Binding the IIA subunit of a Microbacterium sugar transporter

The target is subunit IIA of a PTS sugar transporter from Microbacterium. Its site combines a largely hydrophobic sheet face with neighbouring helices and loops, and has charged residues around the rim.

Target sequence: MTVILSPLVGVVLPLADVPDQLFAQGAMGPGVAVEPPLEIVDVVSPVEGTLLQVFPHAFVVVTDEGVGVLVHLGLDTVQLQGEGFTPYAAKGDRVAAGTPVIAYDVPAIRAAGLASVVPVVVLERSADDVSLHAAEGAEITPGTPLLSV

The starting design is a minibinder of 70 residues: RSSRRVRRLLERVRRKARRYYERHPEEAEEREDEDDDKFRFGAIYFRLDGRLFLVLWYELNDRLRIIAIF

Computed backbone of the complex, before any changes:
Amino acid sequence: MTVILSPLVGVVLPLADVPDQLFAQGAMGPGVAVEPPLEIVDVVSPVEGTLLQVFPHAFVVVTDEGVGVLVHLGLDTVQLQGEGFTPYAAKGDRVAAGTPVIAYDVPAIRAAGLASVVPVVVLERSADDVSLHAAEGAEITPGTPLLSV
Amino acid sequence: RSSRRVRRLLERVRRKARRYYERHPEEAEEREDEDDDKFRFGAIYFRLDGRLFLVLWYELNDRLRIIAIF
């Protein structure tokens, strides 16, 4: 069992409520989302592992057991080409759960007219493989259990 | 459950990324983990159906995986 911690502060919502059908329909993988407050927040690794890739607006961390977790900051935020995001860590880094990865300027994303919600999905798993540990609508902080696989 | 439209979009994204990776093997990065396993990965931008995608591809445990990021 791999416990996936919340990578950021916010309010928990189901993936089905994310306003993009690729996430909402589970096509990217099962998981949950977190809506951050309208402020600059640190986004941390949800698991201990290796950062397979870090982009300004998303990262993938892989555990020693091969569990991949995608943390995606906002929607269609790739088009901002890094504006609103400041990386703390780089691809290839070994990280502990709770290690800061990206500073997320939520006001900047919202000012650009984009959704700020953060999908947290488990790659290459089905919904039956994942358990939610946080209630829908609950406030959550970094390091609190969010999902398990 | 993903609809046919969503599944087709992801398949198109994955196919474009796979084709790019096959044509540009020199753009792949290699990394060894603590167990001396090598894996290859890369990323490309492309636009499909008016959306910009950043597509990460990687091989892990002899499986090619492709992740669309937007």

The binder's strands lie against target Leu52, Phe55, Val78 and Leu123, while its first helix meets target Leu22 and Gln25. Its terminal Phe70 reaches target Phe23 and His72. All structures and rankings here reflect a computational model's judgement, and none comes from an experiment. Each mutant is made from and compared with the template, the best design so far, and swapped residues always belong to the binder.

The first mutant has aspartate in place of Glu29 and lysine in place of Arg51, and it ranks worse. In the template, loop residue Glu29 forms a salt bridge with target Lys91, and Arg51 on the second strand pairs with target Asp20 and Asp76. Both charges survive, yet the mutant cannot be placed reliably, so reach or geometry may matter as well.

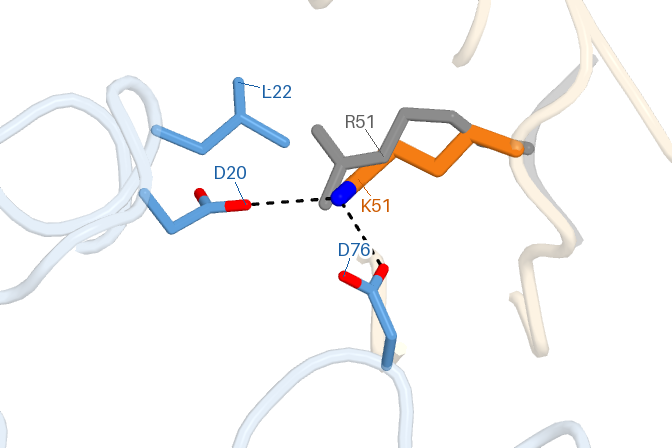
Lysine (orange) in place of Arg51 (gray), with target Asp20, Leu22 and Asp76 in blue. Only one of the repeated predictions is pictured each time, with dashes for its possible hydrogen bonds; the text follows the consensus of the predictions, so the two can differ.

Glutamate in place of Arg31, with proline in place of Phe70, is predicted to destabilize the complex. Arg31 only grazes the target, but Phe70 rests against target Asp20, Leu22, Phe23 and Met28, and its backbone hydrogen-bonds to target His72 and the Asp76 to Val78 segment. Proline lacks both the aromatic ring and the amide hydrogen, making it the likelier cause, though the new arrangement is uncertain.

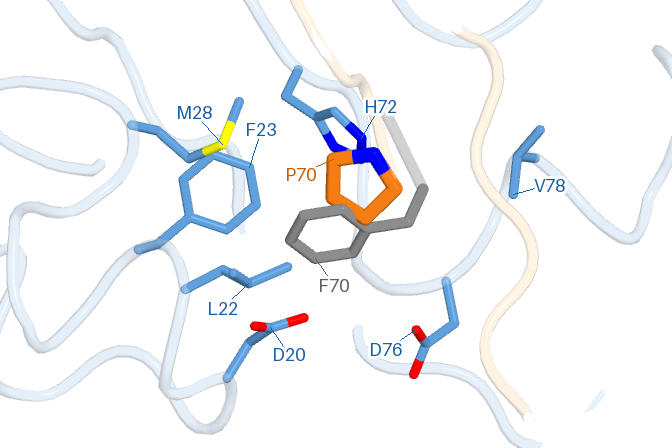
Proline in place of Phe70, with target Leu22, Phe23, His72 and Asp76.

With glutamine in place of Arg51 and arginine in place of Ile67, the design ranks worse and has no dependable fit. Glutamine removes the charge facing the target's aspartates. On the third strand, arginine brings a charge to where Ile67 lay against target Leu123. Either could be costly.

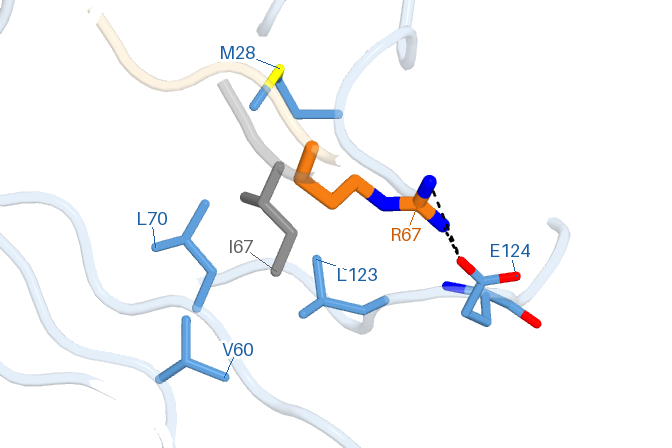
Arginine in place of Ile67, with target Val60, Leu123 and Glu124.

A mutant combining tyrosine in place of Phe41, tyrosine in place of Arg51 and tryptophan in place of Ile67 ranks worse. Phe41, on the first strand beside target Lys91, gains only a hydroxyl. Losing Arg51's salt bridges or crowding target Leu123 seems a larger disturbance, but the new contacts are unresolved.

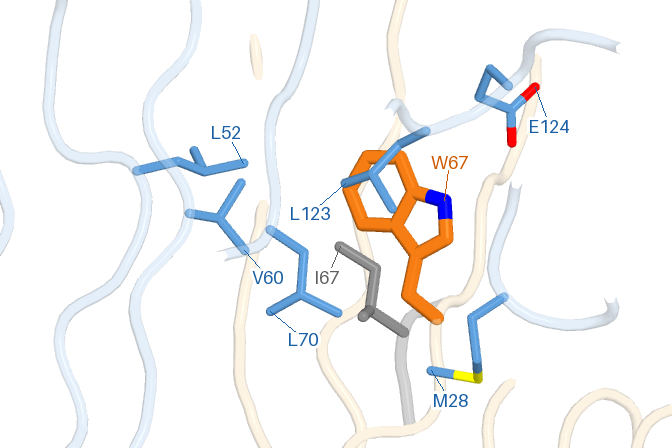
Tryptophan in place of Ile67, with target Met28, Val60, Leu70 and Leu123.

Asparagine in place of Arg1 and tyrosine in place of Arg51 are together predicted to destabilize the complex. The binder's position becomes doubtful. Since Arg1 merely brushes target Gln25, suspicion falls on position 51, where tyrosine offers no positive charge to target Asp20 and Asp76.

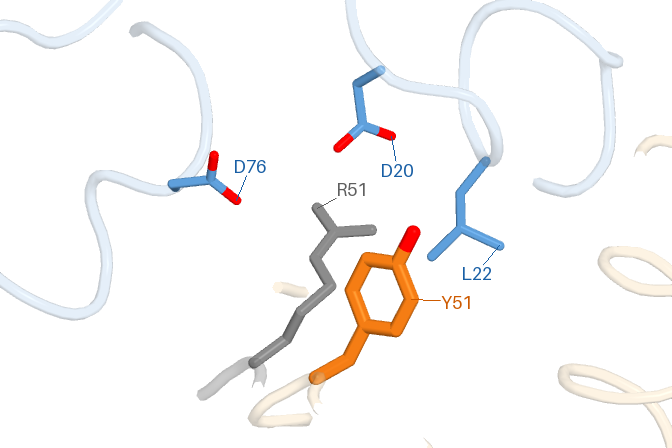
Tyrosine in place of Arg51, with target Asp20, Leu22 and Asp76.

On the binder's second strand, methionine in place of Leu52 and asparagine in place of Leu54 give a mutant that ranks worse. These leucines cover target Val78 and Phe55, respectively. No trustworthy structure emerges, but a polar amide is plausibly a poor partner for the phenyl ring.

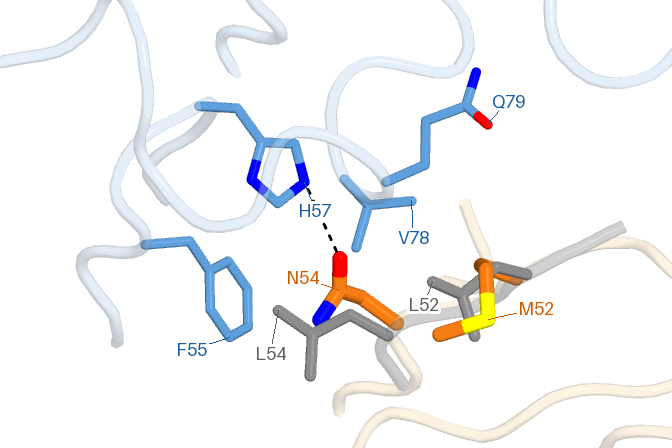
Asparagine in place of Leu54 and methionine in place of binder Leu52, with target Phe55 and Val78.

Valine in place of Ser3, with tryptophan in place of both Glu29 and Phe70, ranks worse. Valine lacks the hydroxyl that bonds to target Gln25, position 29 loses its charge opposite target Lys91, and a larger terminal ring may not fit. With the binding mode unclear, these effects cannot be separated.

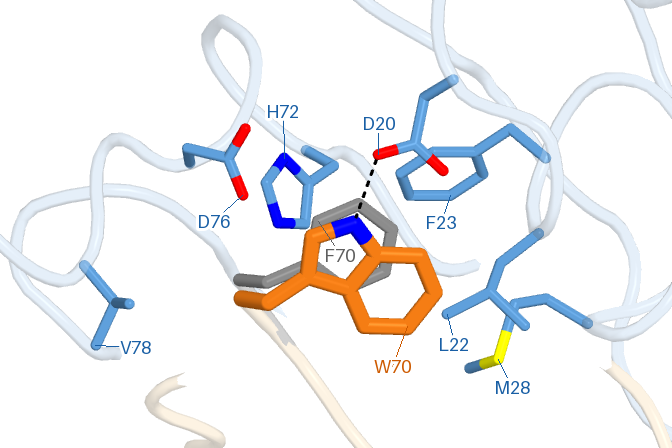
Tryptophan in place of Phe70, with target Leu22, Phe23, Met28 and His72.

The next mutant carries isoleucine in place of Ala68 and leucine in place of Ile69. It ranks better and becomes the template. On the third strand, Ile68 now packs against target Met28, which alanine hardly reached, and Leu69 keeps target Phe55, His57, Ala58 and Leu70 while adding His72. Fuller hydrophobic packing may explain the gain. Elsewhere, binder Tyr58 and Arg65 gain polar bonds to target Glu124, and Ile67 meets target Val60. In exchange, binder Val6 leaves target Leu22, and Phe70 gives up target Met28 and its backbone bond to target Val78.

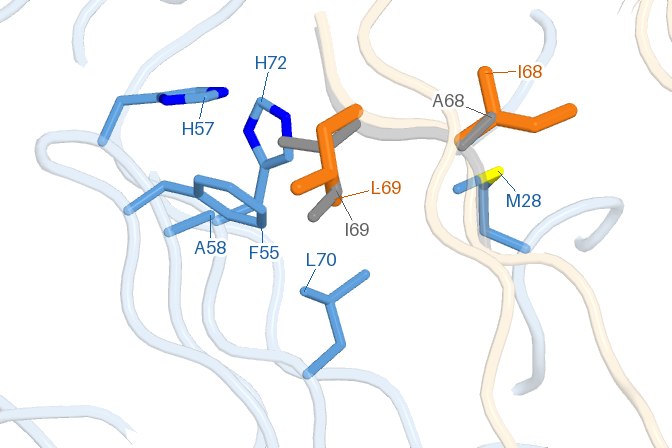
Leucine in place of Ile69 and isoleucine in place of Ala68, with target Met28, Phe55 and His72.

Glutamate in place of Tyr45, histidine in place of Tyr58 and leucine in place of both Asn61 and Phe70 make a mutant that ranks far worse. Asn61 has no regular partner, but Tyr45 covers target Val78, Tyr58 spans target Leu52 and Glu124, and Phe70 sits against target Phe23. Altering these aromatic contacts together probably explains why no convincing complex forms in the model.

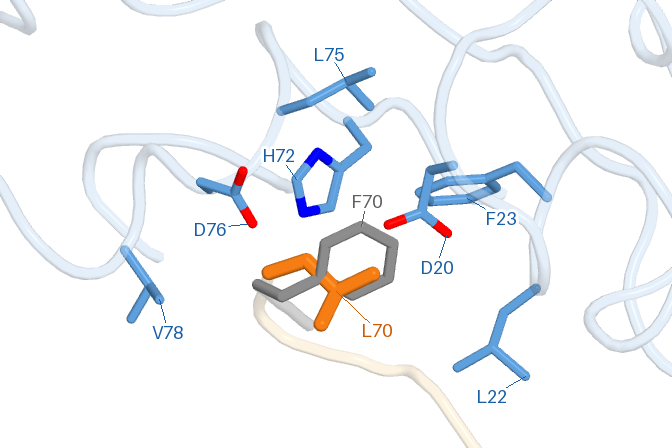
Leucine in place of Phe70, with target Leu22, Phe23, His72 and Asp76.

With threonine in place of Ser2, leucine in place of Val6 and histidine in place of Phe53, the design ranks far worse. Ser2 bonds to the backbone of target Gln25, helical Val6 lies against target Gln21 and Gln25, and Phe53 skims target Leu22. The mutant's placement is unreliable, and these modest contacts do not explain so large a fall.

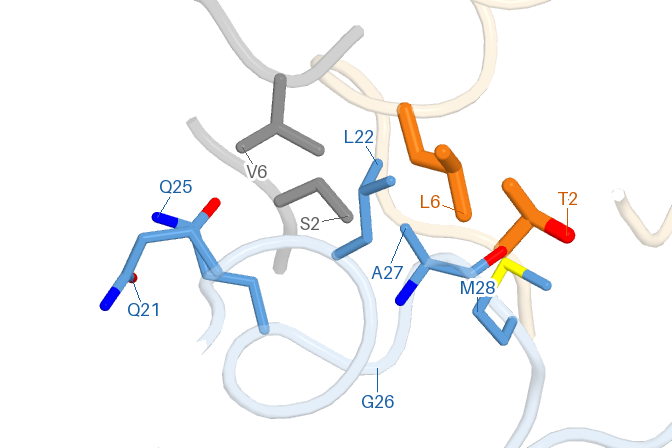
Leucine in place of Val6 and threonine in place of Ser2, laid onto the template's pose, with target Gln21, Leu22 and Gln25.

Arginine in place of Ser2, histidine in place of Arg51, alanine in place of binder Leu52 and tyrosine in place of Arg65 are predicted to destabilize the complex greatly. The swaps remove the arginines paired with target Asp20, Asp76 and Glu124, and shorten the side chain covering target Val78 and Gln79. These losses may add up, although the resulting geometry is unknown.

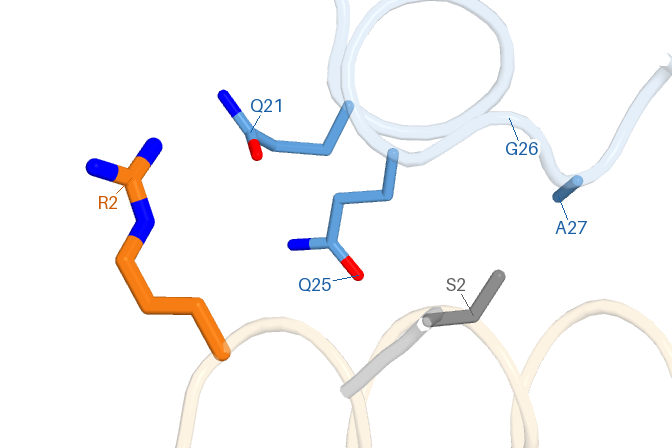
Arginine in place of Ser2, laid onto the template's pose, with target Gln25 and Ala27.

A mutant with phenylalanine in place of Tyr58, isoleucine in place of Leu60 and phenylalanine in place of Ile68 ranks worse. Its orientation is uncertain. Leu60 is marginal to the interface, so likelier causes are the missing hydroxyl that bonded to target Glu124, or excess bulk against target Met28.

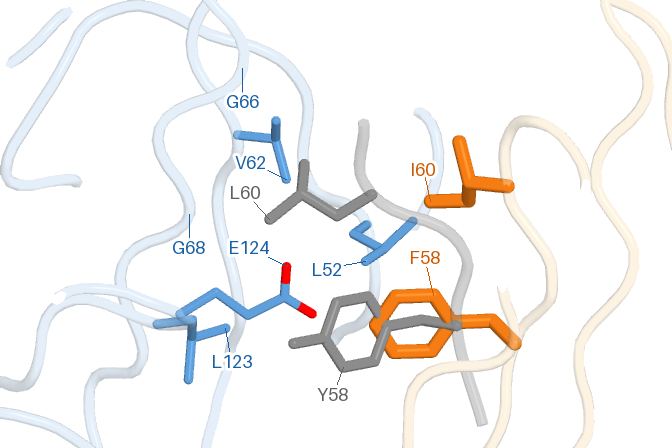
Phenylalanine in place of Tyr58 and isoleucine in place of Leu60, with target Leu52 and Glu124.

Serine in place of Ala43 and lysine in place of Leu60 are predicted to stabilize the complex, and both are kept. Ser43 on the first strand touches target Phe55 as alanine did, Lys60 finds no lasting partner, and binder Ile67 loses target Val60. The contacts leave this gain unexplained.

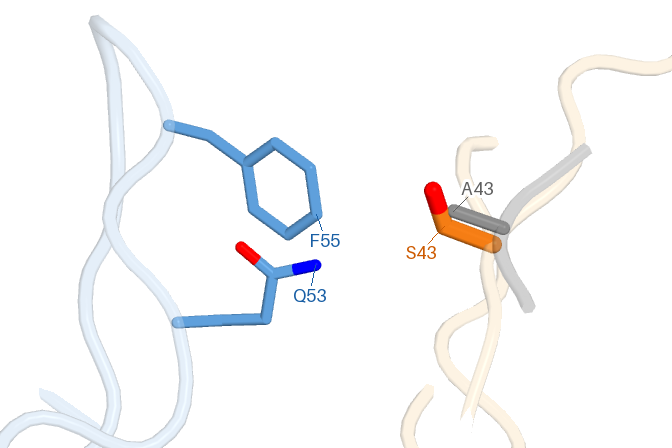
Serine in place of Ala43, with target Gln53 and Phe55.

Phenylalanine in place of Arg51, methionine in place of Phe53, asparagine in place of Leu56 and tyrosine in place of Phe70 together rank far worse. Phe53 contributes little contact, but the other swaps remove the charge facing target Asp20 and Asp76, replace the leucine against target Gln53, and add a hydroxyl to the ring beside target Phe23. Any might contribute, and no clear fit is found.

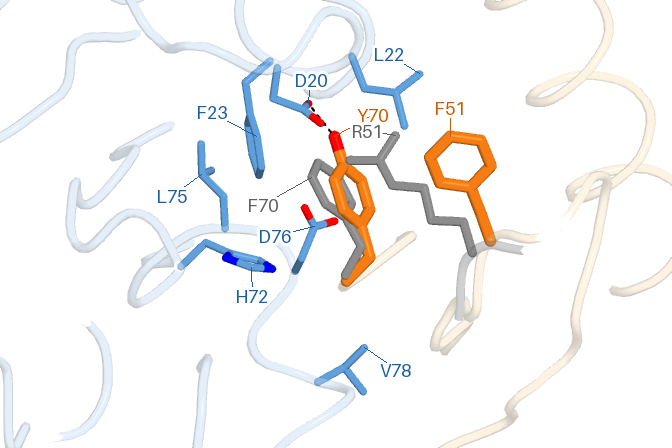
Tyrosine in place of Phe70 and phenylalanine in place of Arg51, with target Asp20, Phe23 and Asp76.

With leucine in place of Ser2, proline in place of Asp36 and methionine in place of Phe41, the mutant ranks better and takes over as template. Leu2 trades a hydrogen bond for packing against target Gln25 and Ala27. Flexible Met41 reaches both target Leu52 and Lys91, whereas Phe41 by now meets only the former. Loop position 36 stays off the interface. The added packing may help, though no swap is tested alone.

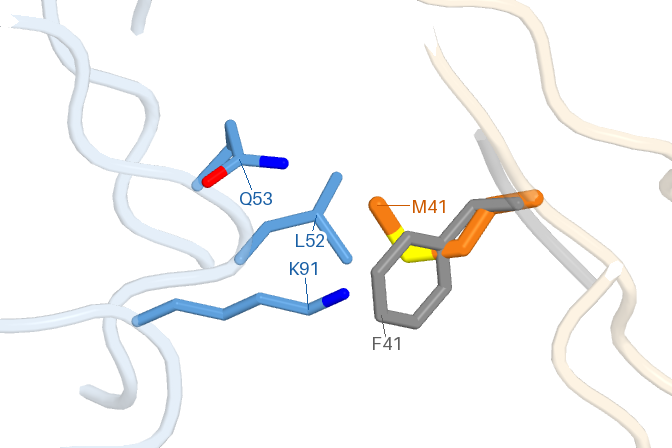
Methionine in place of Phe41, with target Leu52, Gln53 and Lys91.

Valine in place of Leu10, with lysine in place of Glu34, ranks better, and both swaps carry forward. The shorter helix residue only grazes target Leu22 and Ala27, where leucine made firm contact, and loop position 34 has no consistent partner before or after. Nothing in these contacts accounts for the improvement.

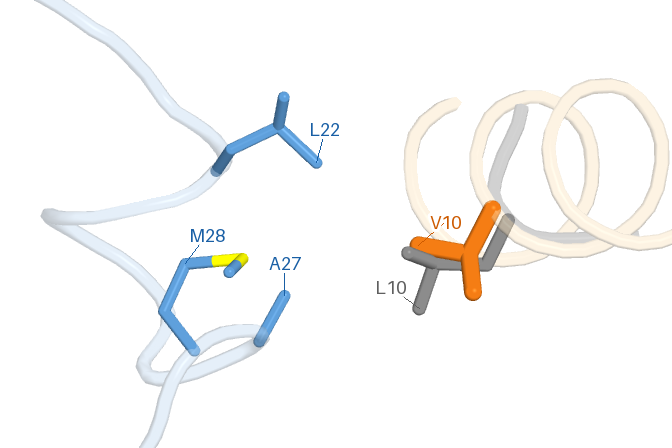
Valine in place of Leu10, with target Leu22, Ala27 and Met28.

Arginine in place of Ser3, methionine in place of Leu9, arginine in place of Leu69 and tryptophan in place of Phe70 are predicted to destabilize the complex severely. Ser3 and Leu9 hold target Gln25 and Leu22, while Leu69 nestles among target Phe55, Ala58, Leu70 and His72. A charge in that mostly nonpolar patch, next to an enlarged terminal ring, is a plausible cause, but the modelled structure is too uncertain to confirm it.

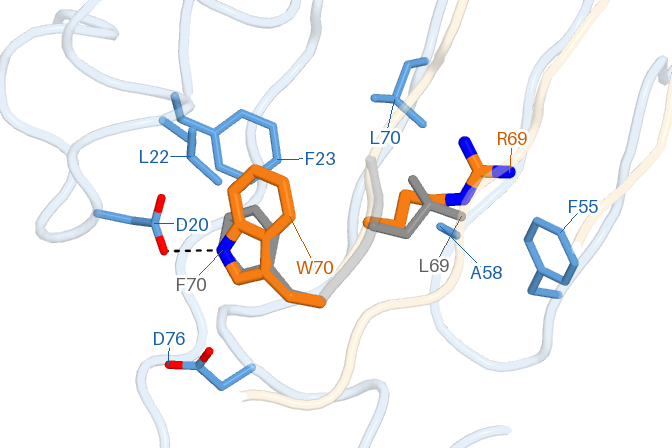
Tryptophan in place of Phe70 and arginine in place of Leu69, with target Phe23, Phe55, Ala58 and Leu70.

Tryptophan in place of Tyr21, with valine in place of each of Phe39, Arg65 and Ile67, ranks better and gives a new template. Position 21 remains off the interface, and Val39 gives up target Leu52. Val67 keeps target Leu123, while Val65 touches target Glu124 without the former salt bridge. Binder Lys60 now supplies that bridge and bonds to the backbone of target Gly66, so the smaller side chains may let this edge settle differently.

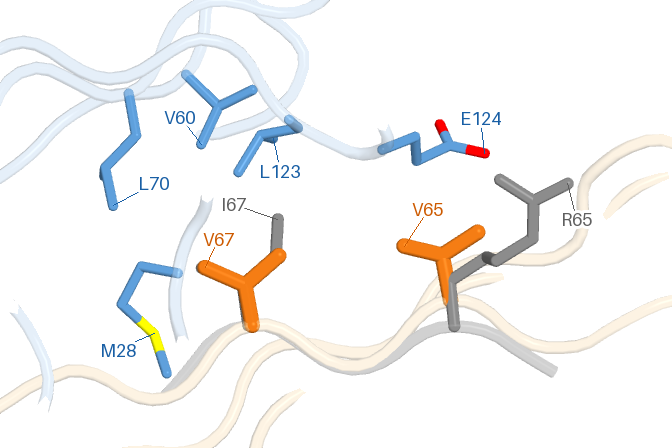
Valine in place of both Ile67 and Arg65, with target Leu123 and Glu124.

Histidine in place of Arg1 and glutamate in place of Asn61 leave the ranking about the same, and the template stands. His1 brushes target Gln25 as arginine did, and position 61 still has no stable contact, consistent with both loop positions being peripheral.

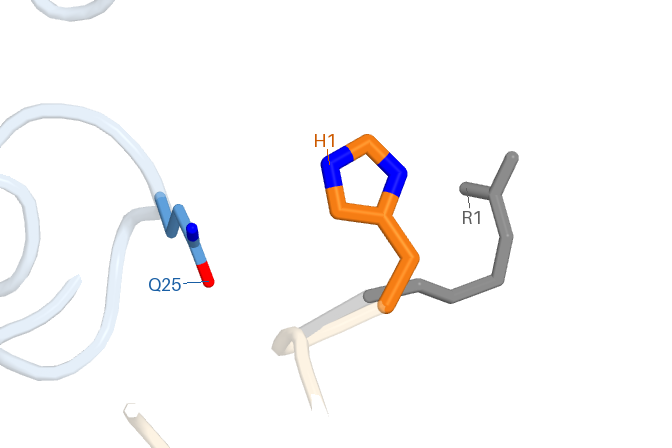
Histidine in place of Arg1, with target Gln25.

The best design carries Leu2, Val10, Trp21, Lys34, Pro36, Val39, Met41, Ser43, Lys60, Val65, Val67, Ile68 and Leu69. It ranks far better than the start, and its interface is predicted with confidence.

Final sequence: RLSRRVRRLVERVRRKARRYWERHPEEAEEREDKDPDKVRMGSIYFRLDGRLFLVLWYEKNDRLVIVILF

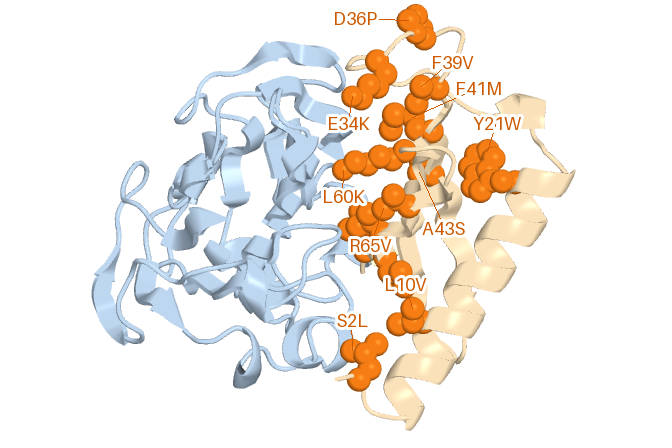
The final complex, with the target pale blue, the binder pale orange and side chains that differ from the start as orange spheres.

Because every mutant combines swaps, preferences at single positions are inferences. The predictions favor an aliphatic third strand, with binder Val67 against target Leu123, Ile68 against target Met28, and Leu69 between target Phe55 and His72. They favor ending it with Phe70, whose ring meets target Leu22 and Phe23 and whose backbone bonds to target His72 and Asp76. Nearby, binder Tyr45, Leu52 and Leu54 provide nonpolar cover for target Val78 and Phe55, with a small residue at binder position 43.

At the rim, the predictions favor matched polar partners: binder Arg51 for target Asp20 and Asp76, binder Glu29 and Glu32 for target Lys91, binder Tyr58, Lys60 and Arg63 for target Glu124, and binder Ser3, beside a nonpolar Leu2, for target Gln25. They argue against replacing Arg51 or Phe70, since every mutant that does so ranks worse, even with a similar side chain. Arginine at binder position 67 or 69, large rings at 67 or 68, and asparagine at 54 or 56 likewise appear only in mutants predicted to destabilize the complex.